The target is the pentacotripeptide-repeat region of a PRORP domain-containing protein from Pentapetalae.

Target sequence: MSAVKSVSSFRLASLLRCENDPSAAIKLFRNPDPEPTNPKKPFDYSLLCYDLIITKLGKSKMFDELDQVLLQLKTDTRIAPMEIIFCNVINFYGRGSLPSRALLLFDEMLQYRCEPTLKSVNSLLSALIKCGAFDKTREVLSSIE

Starting minibinder sequence: MSEEMKHKRRALIAFLKADGRAPELAEHIVKEMTDDDVDDEIENHSRKDPRLYQRFLREARGE

Backbone model:
């Protein structure tokens, strides 16, 4: 049955890449296969799809929608996200003056099956400094010691 | 893995990097793709933008 194939995560990635309106992009991400071959099977989102939508939402400062996507990623045990995705989100929070969200995400990375390294610590420190959150910056520096 | 499949994977990595994915993320994504996934994605890019696909293939071959 080659005429109608289930929508793959790579087709979703292609559609997301071409969508310049972040509000339309999140609607597409939430309903990626409107006519699924098996309506009982959840859509198997790829890491690429997550990175694409996260980047679009972060650049557009749509942080409530970004947080909803992150919650979905946290529970999607098929995915072991790479650290760079969290470094990017932490940077988006810093640019959005949301230091508490940056700190919370850093503290929760293990719940996403991702172990933070010095890369994540440096991203967090940079975001906190950009926000002028110097008390939080000192707390992070003290915890490394 | 065949030489042509190696070139296709390198072309996809180059495309993902050009599209704004971090280099290590682009490499990881393509590494996790099956050969069938790679062939499907190359066909999709060839249909949408044949000149862009040819550019990435040349880069993958070191040309």

All structures here are computed models, and every effect on binding is a prediction rather than a measurement.

The first candidate is F15E/R21Y. In the starting design, which is the initial reference, the binder's Phe15 in helix 1 packs on target Arg17, while its loop residue Arg21 lies against target Leu48, Asp51 and Leu52 and forms a salt bridge with Asp51. The variant's affinity is estimated to be far lower than the reference's. No reliable complex emerges. Tyrosine cannot supply the positive charge for Asp51, though the loss of Phe15 may also contribute.

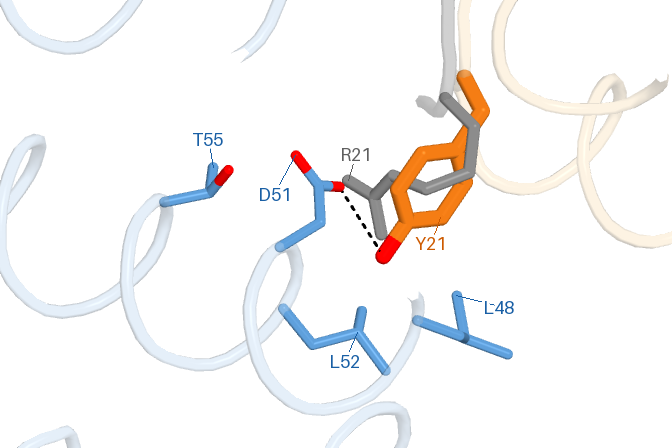
R21Y near target Leu48, Asp51, Leu52 and Thr55, with the old side chain gray, the new one orange and target residues blue. These views use one predicted model apiece and draw its polar contacts as dashes; some don't hold up in repeat predictions, and the text doesn't count them.

F15Y/H28S replaces Phe15, beside target Arg17, and helix 2 residue His28, which rests on target Met82. With both present, the binder's hold is predicted to loosen greatly. Its placement becomes uncertain. Serine is probably too short to cover Met82, but the effect of the tyrosine hydroxyl cannot be separated from this.

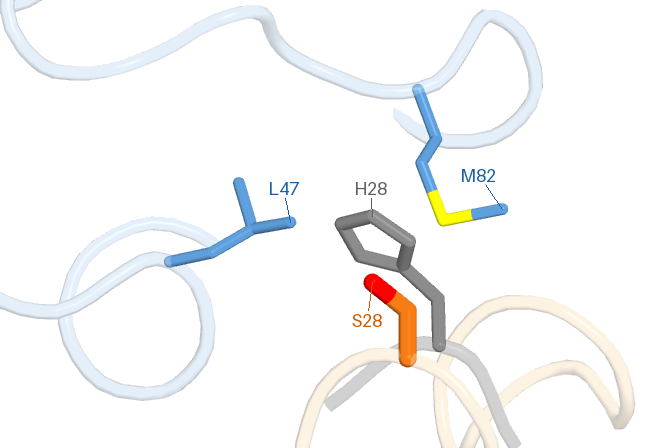
H28S with target Leu47 and Met82.

D39E lengthens an acidic side chain in helix 3 that has no lasting contact with the target. Set against the reference, the variant is modelled as a roughly equivalent binder. Glu39 also stays clear of the target, consistent with a neutral exchange outside the interface. The reference is unchanged.

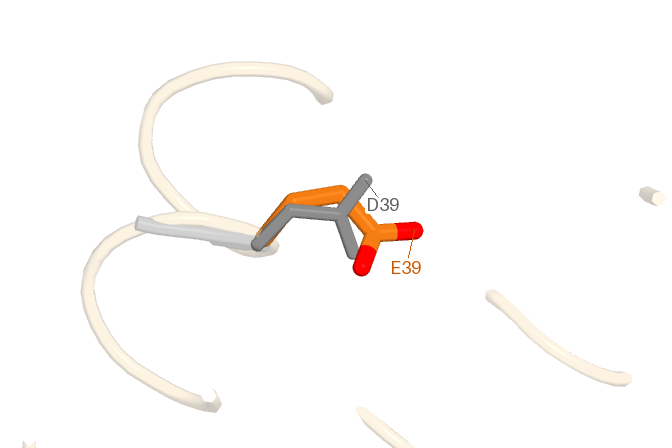
D39E, with no target residue near enough to draw.

E24F/I29V alters helix 2, where Glu24 lies against target Met82 and Ile84, and Ile29 meets target Leu48. Estimated affinity falls far below that of the reference. The model finds no dependable binding arrangement. A rigid ring may fit poorly even beside hydrophobic residues, or the shorter valine may leave a gap at Leu48.

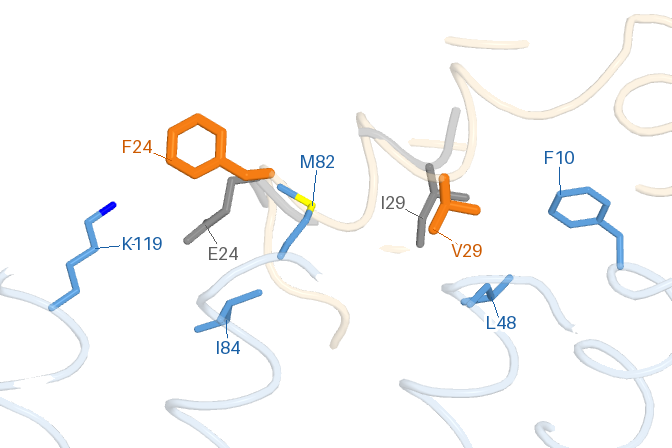
E24F/I29V with target Phe10, Leu48, Met82, Ile84 and Lys119.

F15K/R21V/E41K replaces Phe15, which touches target Arg17, along with the salt-bridging residues Arg21 and Glu41, paired with target Asp51 and Arg17 respectively. With these replacements, the predicted hold loosens sharply. No well-defined complex remains. Neither salt bridge can form with the new side chains, and the lysines add positive charge near Arg17, so several causes are plausible.

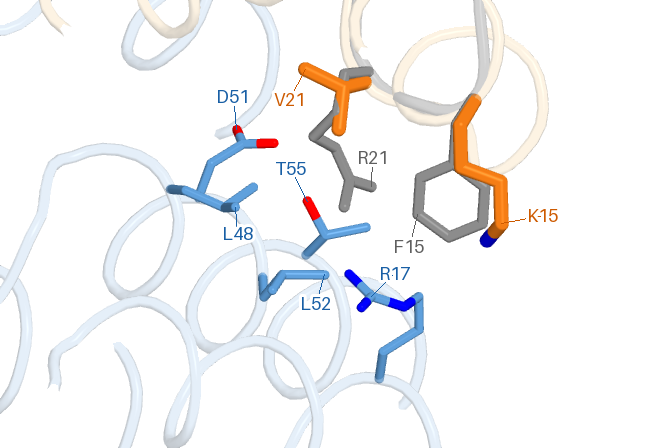
R21V and F15K laid onto the earlier design's pose, with target Arg17, Leu48, Asp51, Leu52 and Thr55.

R21L changes only the arginine that spans target Leu48, Asp51 and Leu52. Against the reference, this is computed to be a much weaker binder. It has no convincing docked position. Leucine could suit the target's leucines but offers nothing to Asp51, suggesting that the site needs arginine's charge and reach as well as its hydrocarbon stem.

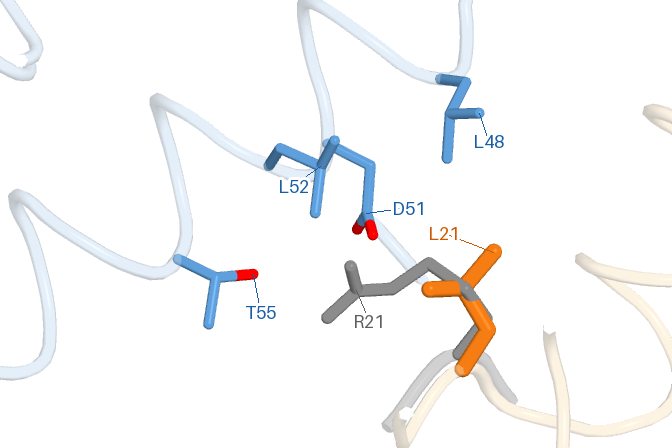
R21L with target Leu48, Asp51, Leu52 and Thr55.

R21T/E41Q neutralizes the binder's partners for target Asp51 and Arg17. The variant's affinity is estimated to be lower than the reference's. A complex still forms, but Thr21 only grazes Leu48 and Asp51, while Gln41 packs on target Phe10 and hydrogen-bonds to target Ser14. Binder Leu25 gains contact with target Ile84, binder Asp40 pairs with target Lys5, and binder Lys48 loses its hydrogen bond to Ser14. The new contacts may partly offset the loss of Arg21.

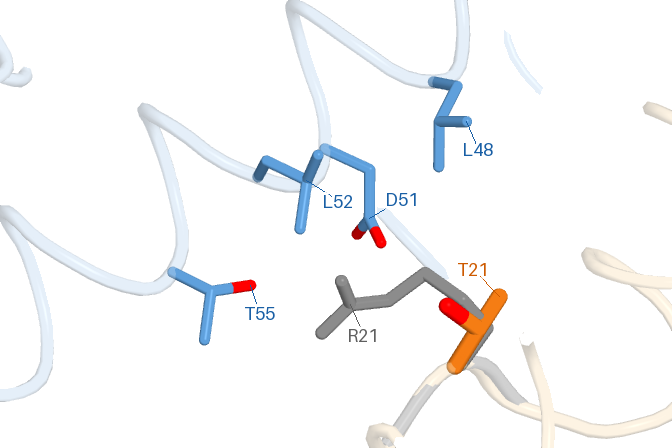
R21T with target Leu48, Asp51, Leu52 and Thr55.

A22L enlarges a loop residue that sits against target Ile84. Provided leucine is present, the binder's hold is expected to loosen greatly. The binder can no longer be placed with confidence. Alanine probably fills the available room, so a larger side chain would crowd Ile84 or distort the loop.

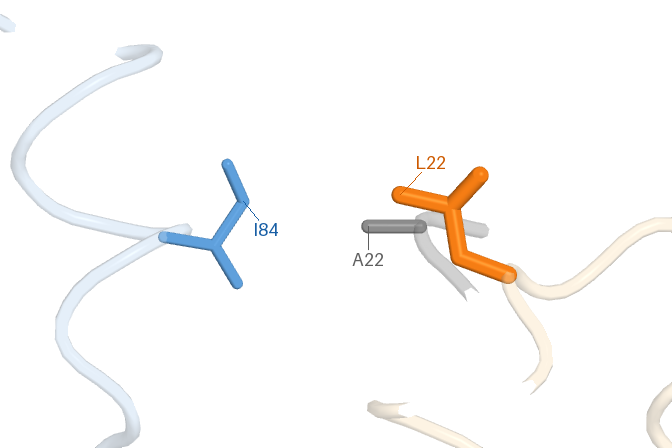
A22L with target Ile84.

E41R reverses the charge of the helix 3 residue that pairs with target Arg17. Set against the reference, the variant is predicted to be a stronger binder. Arg41 gives up the salt bridge, packs on target Phe10 and hydrogen-bonds to target Ser14. Its long stem and polar tip may suit these adjacent aromatic and hydroxyl groups. This candidate becomes the reference.

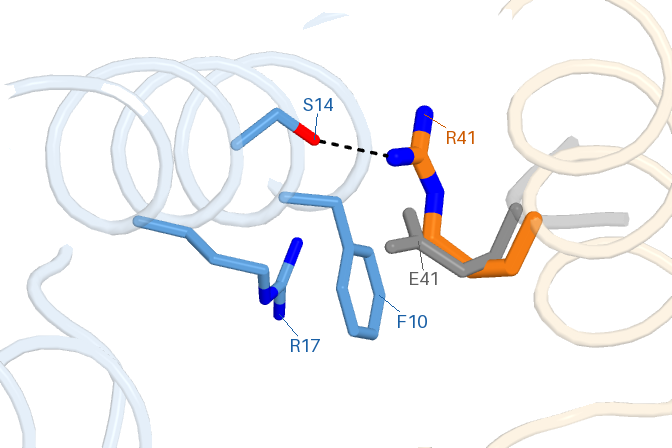
E41R with target Phe10, Ser14 and Arg17.

D19R/R41F/H45R replaces helix 1 residue Asp19, now salt-bridged to target Arg17; Arg41, on target Phe10 and Ser14; and loop residue His45, which brushes Arg17. Affinity is estimated to be far below the reference's. The modelled complex is unreliable. The new arginines may repel Arg17, and phenylalanine cannot keep the hydrogen bond to Ser14.

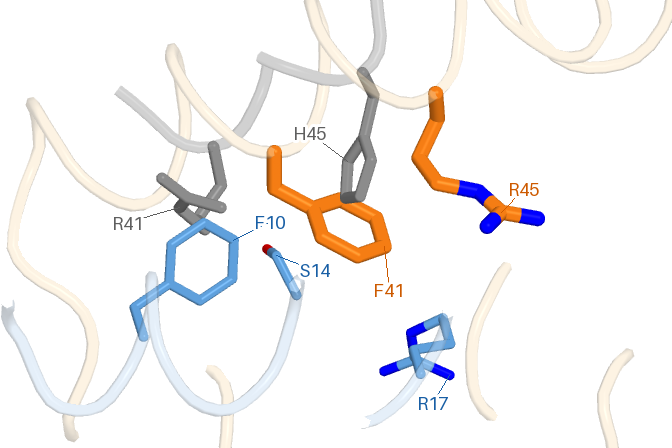
R41F and H45R with target Phe10, Ser14 and Arg17.

D19Y/I29V/R41K changes the binder's contacts with target Arg17, with Leu48, and with Phe10 and Ser14, respectively. With this set, the computed hold loosens greatly. No clear binding mode is found. Losing the acid beside Arg17 or shortening the side chain at Leu48 could be responsible, as could the lysine, since none is tested alone.

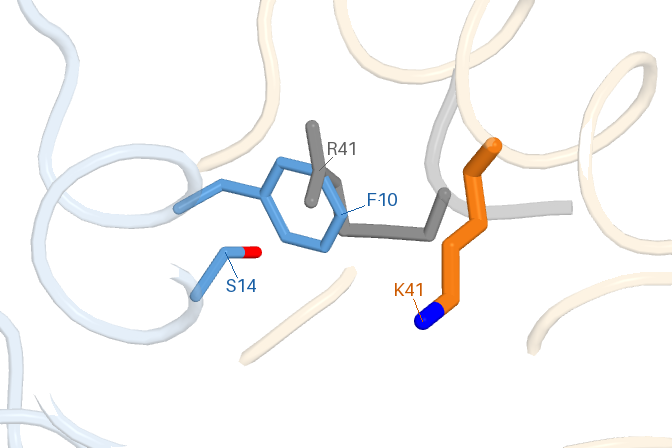
R41K with target Phe10 and Ser14.

R21F puts an aromatic ring in place of the arginine that packs on target Leu48 and pairs with target Asp51. The variant is modelled as a much weaker binder than the reference. Its position on the target is unresolved. As with leucine, hydrophobic bulk apparently cannot substitute for the charge pair.

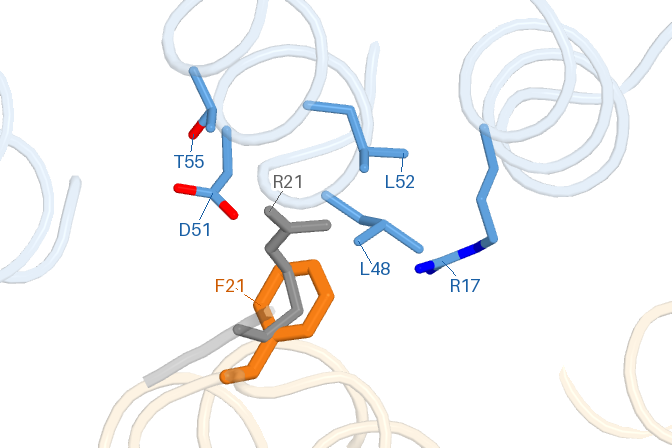
R21F with target Arg17, Leu48, Asp51, Leu52 and Thr55.

D37F/R41S alters helix 3, where Asp37 and Arg41 both touch target Phe10 and Arg41 also bonds to target Ser14. Estimated affinity is lower than that of the reference. Phe37 spreads across target Val4, Lys5, Ser6 and Phe10, while Ser41 keeps the Phe10 contact without the hydrogen bond. Broader contact evidently does not ensure a better design, although either replacement could carry the cost.

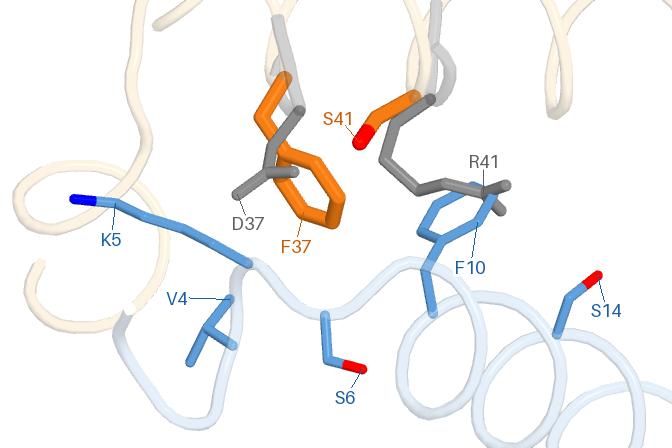
D37F/R41S with target Val4, Lys5, Ser6, Phe10 and Ser14.

R21F/I29M/H45F replaces Arg21, at target Leu48 and Asp51; Ile29, also at Leu48; and His45, at the fringe of target Arg17. With these present, the hold is predicted to loosen markedly. No trustworthy complex results. R21F alone gives a similar result, so little can be inferred about the other replacements.

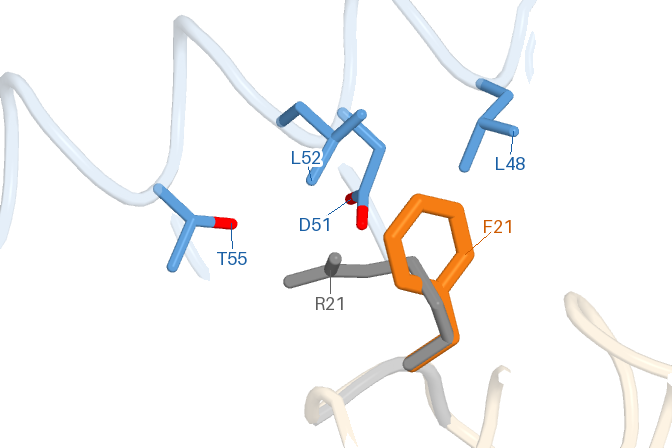
R21F laid onto the earlier design's pose, with target Leu48, Asp51, Leu52 and Thr55.

H45M/P50Y changes His45, in marginal contact with target Arg17, and Pro50 in helix 4, which has no persistent target contact. Compared with the reference, the variant is computed to be a stronger binder. Met45 only skims target Ser14, and Tyr50 stays off the target. Nearby, binder Asp40 gains packing on target Phe10, and binder Asn44 gains packing on target Arg11 and a backbone hydrogen bond with Ser14. The benefit may therefore be indirect, through a better-seated helix 3. Both replacements enter the reference.

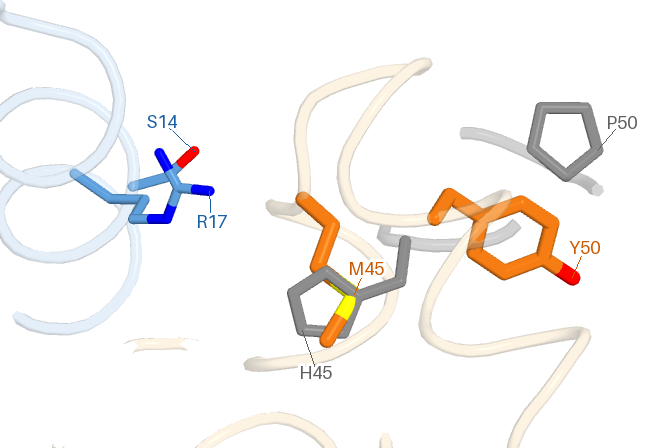
H45M/P50Y with target Ser14 and Arg17.

F56L trims a helix 4 residue that does not steadily touch the target. The variant's affinity is estimated to be close to the reference's. Leu56 likewise makes no lasting contact and presumably preserves the local hydrophobic character. The replacement is not retained.

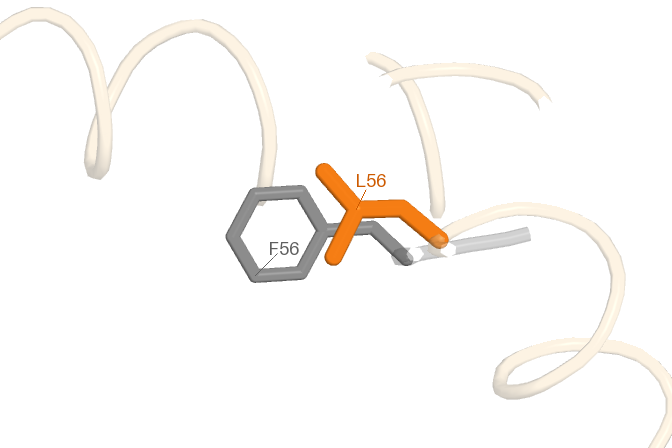
F56L, with no target residue within drawing range.

D39E/R41E/R51E replaces Arg41, which by now only packs on target Phe10, together with binder Asp39 and Arg51, neither of which has a steady target contact. With all three present, the predicted hold tightens greatly. Glu41 packs on Phe10 and regains the salt bridge with target Arg17, while Glu39 and Glu51 remain outside the interface. Binder Arg21 recovers contact with target Leu52, and binder Asp49 stops packing on Arg17, though the two are salt-bridged in the resulting model. A more negative binder surface may complement Arg17, but no single replacement can be credited. Given the earlier gain from E41R, the preference at position 41 probably depends on its surroundings. This candidate becomes the reference.

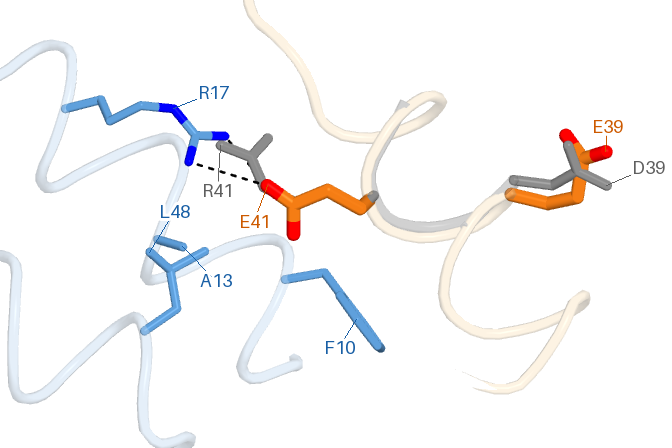
R41E and D39E with target Phe10, Ala13, Arg17 and Leu48.

This design is the best overall, with a confidently modelled interface and a predicted affinity far above that of the start. It carries D39E/H45M/P50Y/R51E, with position 41 back at glutamate.

Final sequence: MSEEMKHKRRALIAFLKADGRAPELAEHIVKEMTDDDVEDEIENMSRKDYELYQRFLREARGE

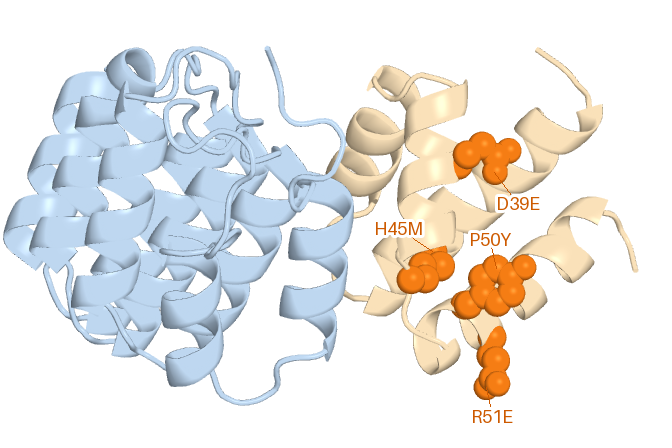
The final complex, with the target pale blue, the binder pale orange and side chains that differ from the start as orange spheres.

Against this target, the predictions favor a long, positive side chain at binder position 21, reaching across target Leu48 and Leu52 to Asp51, and a small one at position 22 beside target Ile84. The target's hydrophobic surface of Leu47, Leu48, Met82, Ile84 and Ile85 is covered by binder Leu16, Glu24, Leu25, His28 and Ile29, which appear best retained, although none is varied alone. Around target Arg17, the models favor Phe15 and acidic residues at binder positions 19, 41 and 49, with arginine a context-dependent alternative at 41. Binder Asp37, Asp40, Glu41 and Asn44 cover target Phe10, and Asn44 also reaches Arg11 and Ser14. The predictions disfavor uncharged residues at 21, bulk at 22 and, less certainly, clustered positive charge near Arg17, while leaving room for gains at positions just outside the interface.